# Designing an antibody against a HicB-like antitoxin

The target is a HicB-like antitoxin of toxin-antitoxin system domain-containing protein, and the sequence used may be just one domain of it. Antitoxins of this kind hold a partner toxin in check.

Target sequence: MEETYRFSAVVQKEGKWYVSWCPELDIASQGETIEEAIENLKEALELYLEDEDAQIPAAGQVFTTTVEVSSHAKTSHPVSS

The site combines two surfaces. One is a helix lined with acids, including Glu43, Glu46 and Glu50, with Ala44, Leu47 and Tyr48 among them. The other is a strand region with Trp17, Ile27, Ala28, Ser29 and Gln30. The binder is an antibody Fv, a heavy-chain and a light-chain variable domain, numbered here sequentially along each chain.

Starting binder: VH: QVQLQQSDAELVKPGASVKISCKASGYTFTDYYIHWAKQKPEQGLEWIGYIDPEDGDTKYNEKFKGKATLTADKSSSTAYMQLNSLTSEDSAVYFCKRQKLAHWGQGTTLTVSS VL: DIQMTQSPASLSVSVGETVTITCRASENIGFNFAWYQQKQGKSPQLLVYAANLLKDGVPSRFSGSGSGTQYSLKINSLQSEDFGSYYCQHNVSTPLTFGGGTRLEIK

Modelled complex:
Amino acid sequence: MEETYRFSAVVQKEGKWYVSWCPELDIASQGETIEEAIENLKEALELYLEDEDAQIPAAGQVFTTTVEVSSHAKTSHPVSS
Amino acid sequence: QVQLQQSDAELVKPGASVKISCKASGYTFTDYYIHWAKQKPEQGLEWIGYIDPEDGDTKYNEKFKGKATLTADKSSSTAYMQLNSLTSEDSAVYFCKRQKLAHWGQGTTLTVSS
Amino acid sequence: DIQMTQSPASLSVSVGETVTITCRASENIGFNFAWYQQKQGKSPQLLVYAANLLKDGVPSRFSGSGSGTQYSLKINSLQSEDFGSYYCQHNVSTPLTFGGGTRLEIK
Repeated sequence: MEETYRFSAVVQKEGKWYVSWCPELDIASQGETIEEAIENLKEALELYLEDEDAQIPAAGQVFTTTVEVSSHAKTSHPVSS
Repeated sequence: QVQLQQSDAELVKPGASVKISCKASGYTFTDYYIHWAKQKPEQGLEWIGYIDPEDGDTKYNEKFKGKATLTADKSSSTAYMQLNSLTSEDSAVYFCKRQKLAHWGQGTTLTVSS
Repeated sequence: DIQMTQSPASLSVSVGETVTITCRASENIGFNFAWYQQKQGKSPQLLVYAANLLKDGVPSRFSGSGSGTQYSLKINSLQSEDFGSYYCQHNVSTPLTFGGGTRLEIK
């Protein structure tokens, strides 16, 4: 039986790459364009869903927003981990 | 069940052309790219190119431009790879595969011999 | 083009041993990385995708790890059906490229 699932995809530019991330499953991918990064992520998600025992999180649990923060750092090197 | 069924092994003479088929079943043929790869024991696996069966759009590894031509027939859910001007360097097993990772056809052995 | 450097080229080991195969990418490919198993005369079979996710049906004695440029496939407690060839592949962009392979043989 074929079903359609909807997942969130968050894309960030990192250097020459676009990194895509599915928060619901914590699966990440990347590509040279936004479209490729999403396509690569979609392939990984489809492979995940081929497992009939795959755990699929409840719908509607991902929200995105922005927050405003202040920085008082004297010489700021934003820490990347 | 996703299946890619390739045509039978070929034995051909140098200078000839061959057309290898890859028949898809178990999914919507036009929703996924078909990729092709070449495998020689001493040279490993090489990506040849892909075709989008929806509109016939293709992309080729530079090494195979002029050597390989990819086509697809929506009505038969079949992708094809034509190899031209065959030499002994073209002797290999050729695979079709759905998308970048999975699923793979069973392979088609091509032997180019004088 | 992204080059994949796979090692070792071959291993001779016994059933029950633990094996690690490695692959290095020439540039950062993140989690766009896969492992395949290939039995003699068969097509490659996907073992691991997204660097560390096991394909459905793959035994838990297999595990993939790594990100960025360094990746490993670990096989714990080898079984007789695990002998064959293993290949890595990146899937971040075209051209797709593969490691040179590792032939895993019974000692």

In the starting model, the heavy chain sat mainly over the acidic helix, while the light chain reached the strands and the helix's oily side. Everything here, structures and outcomes alike, was computed, not measured in a laboratory. Each mutant was compared with the parent, the best design so far.

## The heavy chain's third loop and its light-chain neighbours

The first mutant carried three changes: lysine in place of heavy-chain Gln99, isoleucine in place of light-chain Leu53 and glycine in place of light-chain Ser93. Binding-wise, it was predicted to be impaired, and the parent stayed. Lys99 kept the contact with target Glu43 and added a salt bridge to Glu46. Ile53 still touched Ile27, but Gly93 lost Ser93's contact with Glu32, and heavy-chain Lys100 lost its salt bridge to Glu36. One new charge pair probably did not repay the other disturbances.

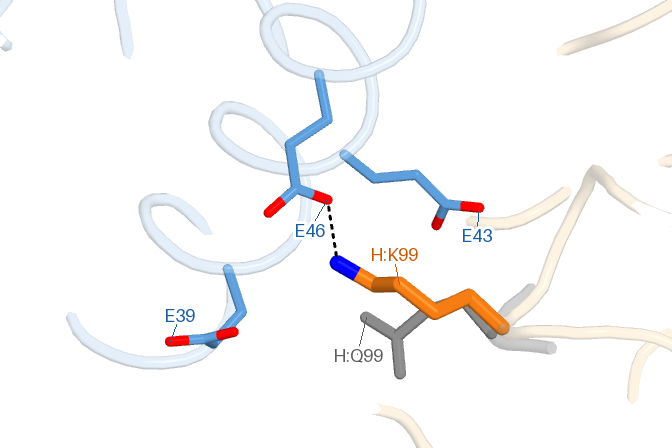
Lysine in place of heavy-chain Gln99, near target Glu39, Glu43 and Glu46, with the old side chain gray, the new one orange and the target blue. Here and below, any dashes link polar atoms that lie close in one sampled model; a bond that most other predictions lack is treated as absent in the text.

Next came proline in place of heavy-chain Leu101, with threonine in place of light-chain Ser93. With these changes the complex was predicted to be far less stable, so the parent was kept. Leu101 had rested against Glu43 and Leu47 and made a backbone hydrogen bond to Glu43. The model found no reliable placement for the mutant, so its new contacts cannot be read. Proline's rigid backbone may have suited this spot poorly.

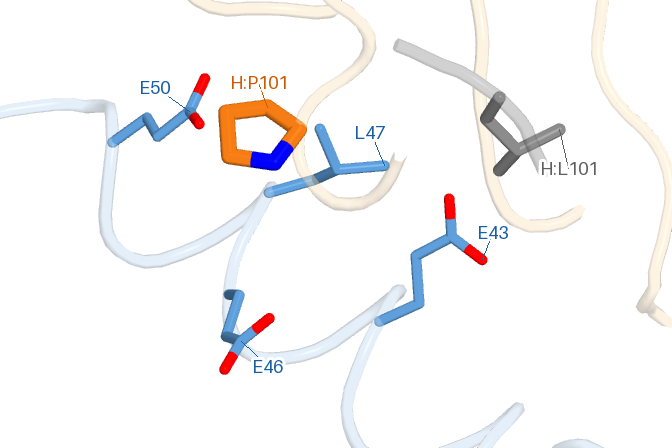
Proline in place of heavy-chain Leu101, laid onto the earlier design's pose near target Glu43, Glu46, Leu47 and Glu50.

Another mutant put leucine in place of heavy-chain Tyr32, tyrosine in place of heavy-chain Leu101 and proline in place of light-chain Leu53. Predicted binding went down sharply, and the parent did not change. Tyr32 had touched and hydrogen-bonded Glu46, a bond that leucine's side chain cannot make. Tyrosine is also bulkier than the leucine it replaced at 101. Either could have hurt, but the docking was too uncertain to tell which did.

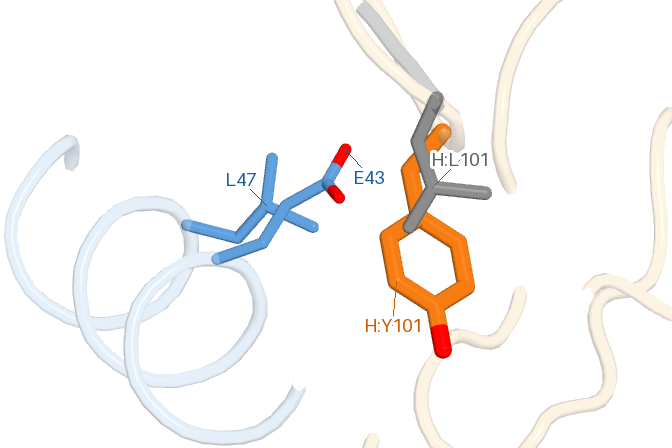
Tyrosine in place of heavy-chain Leu101, near target Glu43 and Leu47.

## The light chain's first loop

Here glutamine replaced light-chain Glu27, and leucine replaced both Ile29 and Gly30. The mutant's affinity was estimated to be close to the parent's, and the parent was retained. Glu27 had formed a salt bridge with target Lys16, and Gln27 kept a hydrogen bond to it. Leu29 reached Trp17, and Leu30 gained contact and a backbone hydrogen bond with Gln30, while Asn28 lost its own backbone bond there. The gains and losses plausibly offset each other.

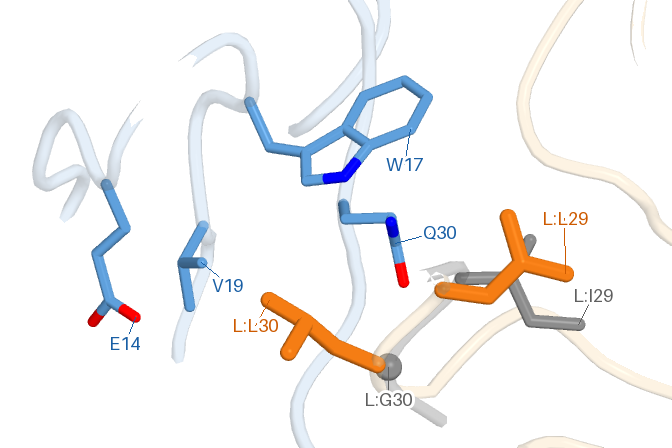
Leucine in place of light-chain Gly30 and of Ile29, near target Glu14, Trp17, Val19 and Gln30.

## Across both chains, around the acidic helix

This mutant had tryptophan in place of heavy-chain Tyr33, glycine in place of light-chain Leu53 and lysine in place of light-chain Thr94. Together they seemed to diminish predicted affinity greatly, leaving the parent in place. Tyr33 and Thr94 had made only glancing contact, with Glu39 and Glu36, whereas Leu53 had rested on Ile27. Glycine takes that oily side chain away, which may be part of the cost. A lysine near Glu36 might have been expected to help, and no dependable pose shows why it didn't.

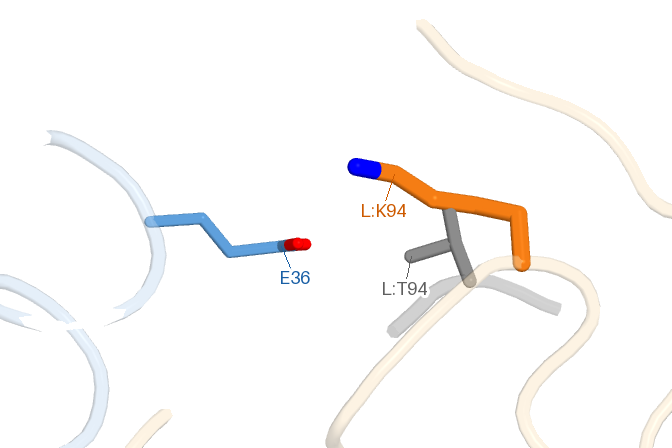
Lysine in place of light-chain Thr94, laid onto the earlier design's pose near target Glu36.

Back in the heavy chain's third loop, arginine replaced Lys100 and phenylalanine replaced Leu101. Binding-wise, this mutant was predicted to be severely impaired, and the parent held. Lys100 had paired with Glu36 and hydrogen-bonded Asn40, with its backbone bonded to Glu43. Arginine keeps the positive charge, so charge alone doesn't explain the result. The extra bulk at both positions may have been hard to fit, though the model gave no trustworthy arrangement.

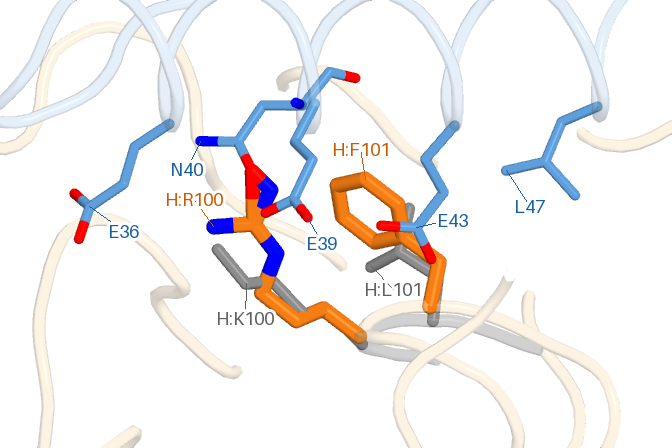
Arginine in place of heavy-chain Lys100 and phenylalanine in place of Leu101, near target Glu36, Glu39, Asn40, Glu43 and Leu47.

Tyrosine in place of heavy-chain Leu101 then returned, this time with leucine in place of light-chain Ile29 and asparagine in place of light-chain Gly30. The modelled complex was expected to be much less stable, and the parent was unchanged. Ile29 and Gly30 had only brushed Gln30, and Leu29 had already appeared in a mutant that matched its parent. That points towards Tyr101, again perhaps through its size, but Asn30 was not tested separately.

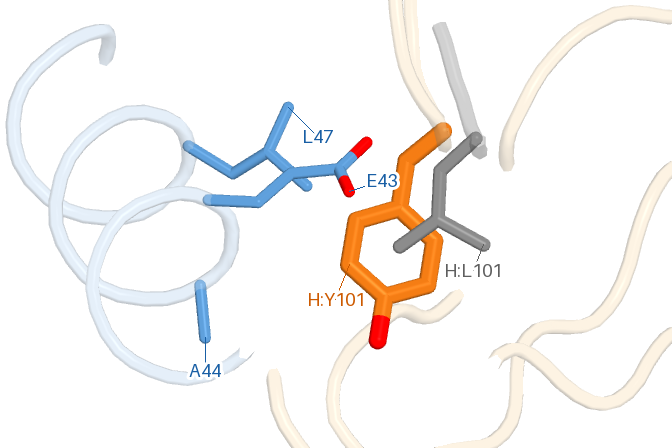
Tyrosine in place of heavy-chain Leu101, laid onto the earlier design's pose near target Glu43, Ala44 and Leu47.

The following mutant placed lysine at heavy-chain Ala102, with isoleucine in place of light-chain Leu53 and glycine in place of light-chain Ser93. Predicted binding fell by a large margin, so the parent stayed. The same two light-chain changes had earlier accompanied a smaller loss. Ala102 sat lightly against Glu43 and Leu47, and a long lysine may have been too large there, though the docked position was again unclear.

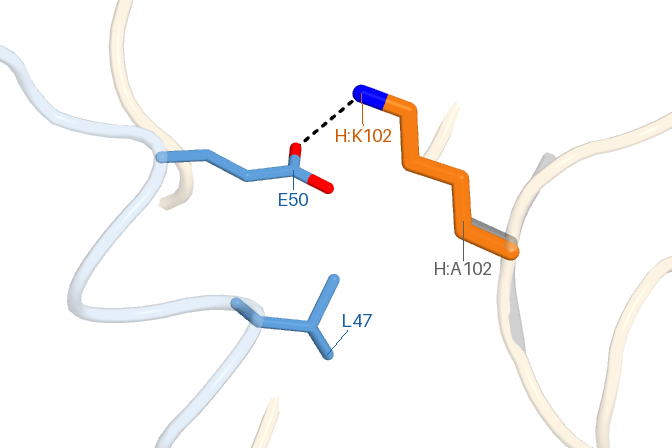
Lysine in place of heavy-chain Ala102, near target Leu47 and Glu50.

## Charges at the edge of the site

Two changes came next: arginine in place of heavy-chain Tyr32 and serine in place of light-chain Asp56. The mutant's affinity was estimated to be higher than the parent's, and it became the new parent. Tyr32's contact and hydrogen bond with Glu46 gave way to a salt bridge from Arg32. Asp56 had placed a negative charge close to target Asp51, and Ser56 kept the contact without that charge. Both fit an acidic surface, but the pair was not separated.

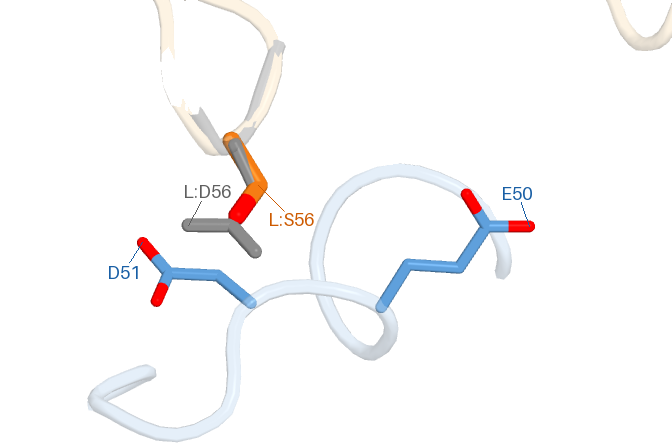
Serine in place of light-chain Asp56, near target Glu50 and Asp51.

From this parent, aspartate replaced heavy-chain Gly26, lysine replaced heavy-chain Asp31 and alanine replaced light-chain Ser93. The set seemed to enhance predicted affinity, and it was carried forward. Neither heavy-chain position had a steady contact before or after, and Ala93 still touched Glu32. Elsewhere, Arg32 gained a salt bridge to Glu2 and Thr28 a hydrogen bond to it, while Lys100 lost its bridge to Glu36. Swapping a negative for a positive charge at 31 may have suited the acidic target, but this too is unproven.

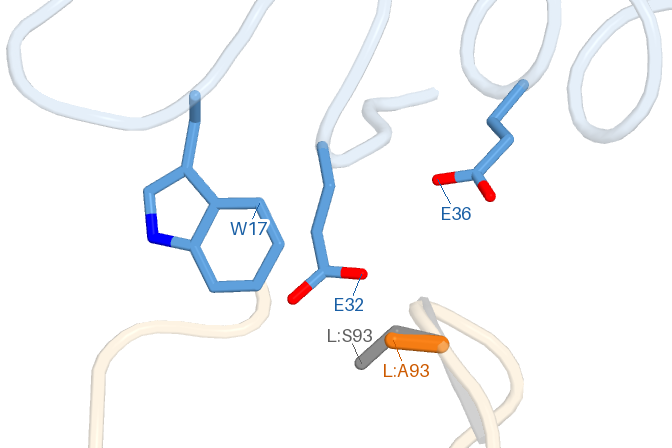
Alanine in place of light-chain Ser93, near target Trp17, Glu32 and Glu36.

## The light chain along the strands

Here valine replaced light-chain Ile29 and tryptophan replaced light-chain Leu53. Binding-wise, the mutant was predicted to be impaired, and the parent was kept. Val29 brushed Gln30 much as Ile29 had. Trp53 spread from Ile27 to Leu25 and Tyr48 as well, so it touched more of the target. The contacts do not explain the loss.

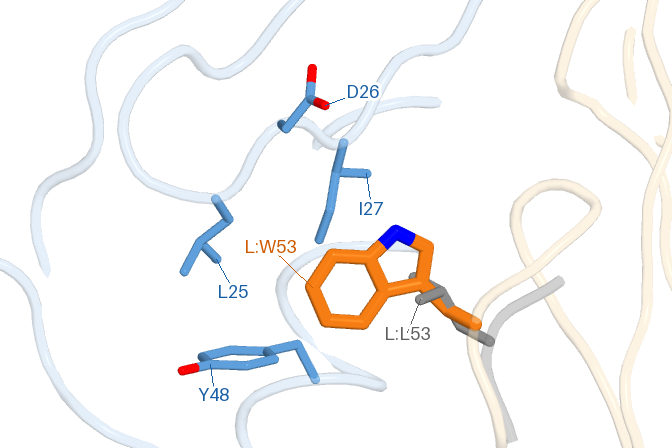
Tryptophan in place of light-chain Leu53, near target Leu25, Asp26, Ile27 and Tyr48.

Three changes followed: asparagine in place of heavy-chain Lys100, phenylalanine in place of light-chain Asn28 and tryptophan in place of light-chain Val92. The complex was predicted to be far less stable, and the parent stood. Lys100 had bonded to Asn40 and Glu43. Asn28 and Val92 had used their backbones to bond to the target, and Val92 also touched Trp17 and Gln30. Two large aromatic rings may have crowded the light-chain side, but the model offered no settled pose to confirm it.

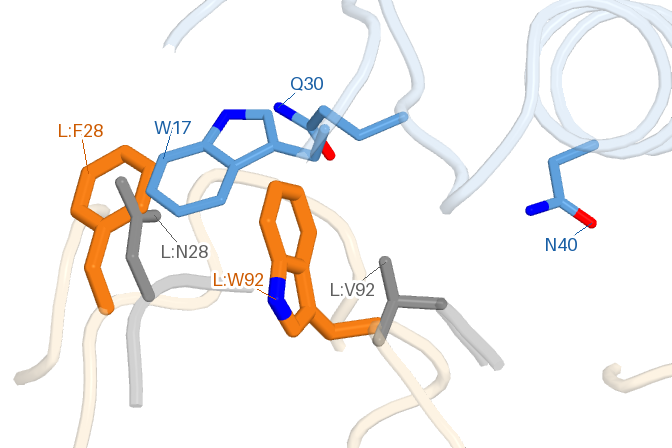
Tryptophan in place of light-chain Val92 and phenylalanine in place of Asn28, near target Trp17, Gln30 and Asn40.

## Arg32 and the light chain's third loop

This mutant returned tyrosine to heavy-chain Arg32 and put glycine in place of light-chain Ala93 and asparagine in place of light-chain Thr94. Predicted binding dropped heavily, with no change of parent. Tyr32 touched Glu46 but lost the salt bridges to Glu2 and Glu46, a likely cost beside so many acids. Gly93 swapped contact with Glu32 for a backbone hydrogen bond to Glu36, and the backbone bonds from Asn28 to Gln30 and from Val92 to Asn40 disappeared. The shares of blame remain unknown.

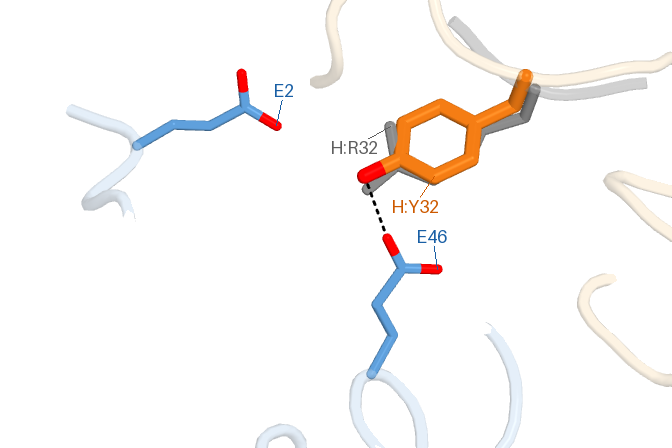
Tyrosine in place of heavy-chain Arg32, near target Glu2 and Glu46.

## The light chain's first and second loops

Lysine then replaced light-chain Phe31, glycine replaced Asn32 and tryptophan replaced Leu53. The mutant's affinity was estimated to be higher than the parent's, and it took over as parent. Lys31 settled on Ala28, and Trp53 covered Ile27 and Tyr48. Gly32 gave up Asn32's hydrogen bonds to Ser29 and Gln30, though Gly30 gained a backbone bond to Gln30. Arg32 lost Glu2 but kept Glu46. Trp53's broad aromatic surface may have helped, yet it had also appeared in a weaker mutant, so its partners or setting probably mattered.

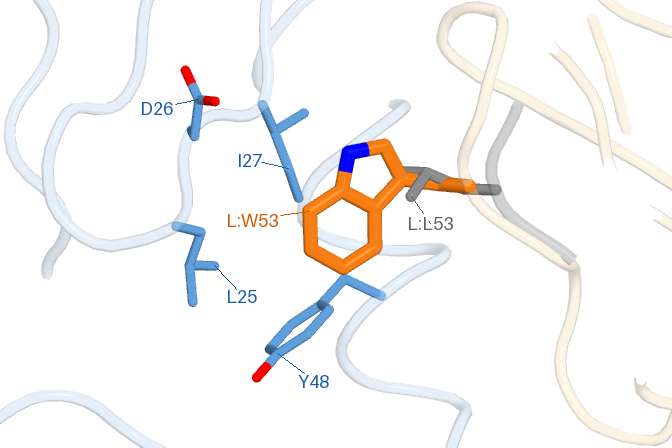
Tryptophan in place of light-chain Leu53, near target Leu25, Asp26, Ile27 and Tyr48.

Next, glutamine replaced light-chain Asn28, histidine replaced Gly30 and isoleucine replaced Tyr49. Together they seemed to diminish predicted affinity strongly, and the parent remained. Gln28 kept its backbone bond to Trp17 but lost the one to Gln30, while His30 kept its own. Ile49 still touched Ala44 and Leu47, but lost Tyr48 and the hydrogen bond to that residue's backbone. Isoleucine has no polar side-chain group to replace that bond, a plausible part of the loss.

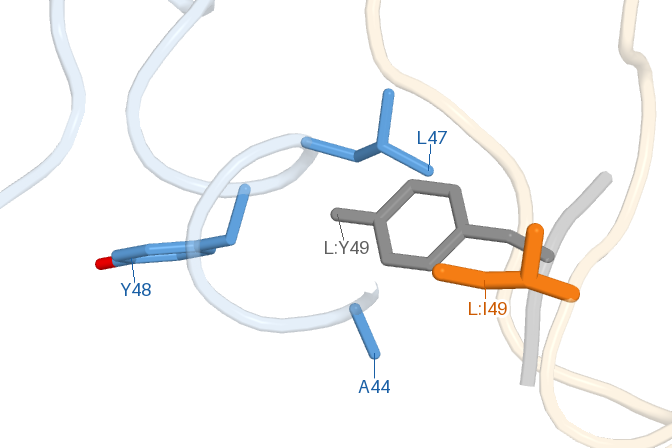
Isoleucine in place of light-chain Tyr49, near target Ala44, Leu47 and Tyr48.

## Charge at both ends of the interface

This mutant restored three starting residues: glycine in place of heavy-chain Asp26, tyrosine in place of heavy-chain Arg32 and aspartate in place of light-chain Ser56. Binding-wise, it was predicted to be badly impaired, and the parent was not replaced. Residue 26 touched nothing steadily in either form. Tyr32 kept contact with Glu46 without the salt bridge, and Asp56 brought a negative charge back beside Asp51. Both charge effects could weaken binding to an acidic site, though they were not tested apart.

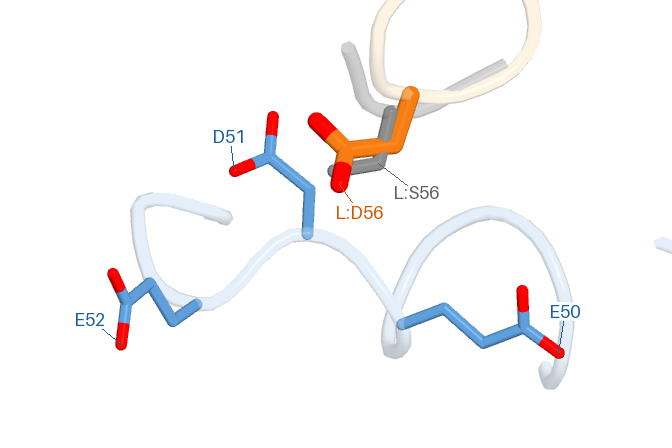
Aspartate in place of light-chain Ser56, near target Glu50, Asp51 and Glu52.

## The best design

The best design was the mutant with light-chain Lys31, Gly32 and Trp53, built on the two earlier sets of accepted changes. Its predicted binding was far better than the starting antibody's, with a confidently modelled interface. Whether it binds in reality is unknown.

Best binder: VH: QVQLQQSDAELVKPGASVKISCKASDYTFTKRYIHWAKQKPEQGLEWIGYIDPEDGDTKYNEKFKGKATLTADKSSSTAYMQLNSLTSEDSAVYFCKRQKLAHWGQGTTLTVSS VL: DIQMTQSPASLSVSVGETVTITCRASENIGKGFAWYQQKQGKSPQLLVYAANWLKSGVPSRFSGSGSGTQYSLKINSLQSEDFGSYYCQHNVATPLTFGGGTRLEIK

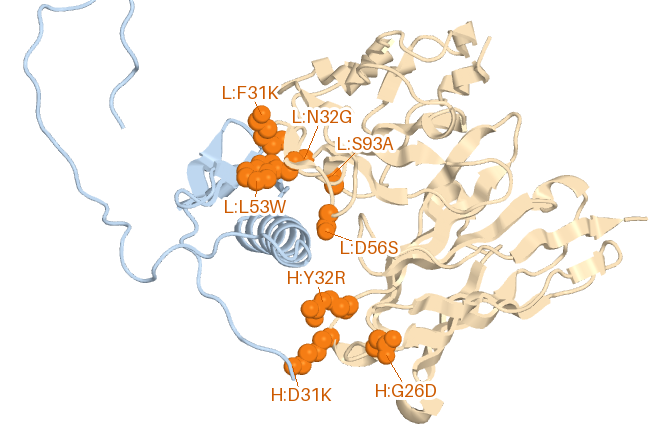
The whole complex, with the target pale blue, the binder pale orange and the side chains that differ from the start shown as orange spheres.

## What this target wants from a binder

The predictions favor a heavy chain that brings positive charge to the acidic helix. Arg32 pairs with Glu46 and Arg98 with Glu50, and both mutants that returned Arg32 to tyrosine fared far worse, though always alongside other changes. More charge is not automatically better: lysine at heavy-chain 99 or 102 came with losses.

Heavy-chain Leu101 looks like a position to leave alone. It needs a compact, oily side chain against Glu43 and Leu47, and proline, tyrosine and phenylalanine all appeared in much weaker mutants. Lys100 also seems worth keeping, since arginine and asparagine both accompanied large losses, but neither was tried alone.

On the light chain, Tyr49 offers both an oily surface and a hydrogen bond to the backbone of Tyr48, and the one mutant without it did badly. Position 53 wants an oily side chain over Ile27. Tryptophan served in the best design but not in every setting, while glycine and proline came with large losses. Position 56 appears to favor a small, uncharged residue such as serine, because an acid there sits near Asp51.

Position 93 tolerated alanine, whereas every mutant with glycine there was weaker, as was the one with threonine. Asn28 and Val92 bond through their backbones, and bulky replacements are best avoided. The first light-chain loop gave more room: Glu27, Ile29 and Gly30 accepted a combined change with little predicted effect, and Lys31 with Gly32 belongs to the best design.

Overall, the predictions favor positive charge over the helix, oily and aromatic surface over Ile27, Leu47 and Tyr48, and no acids beside the target's own. Because most changes were tested in groups, single-residue mutants would be the natural way to check each of these lessons.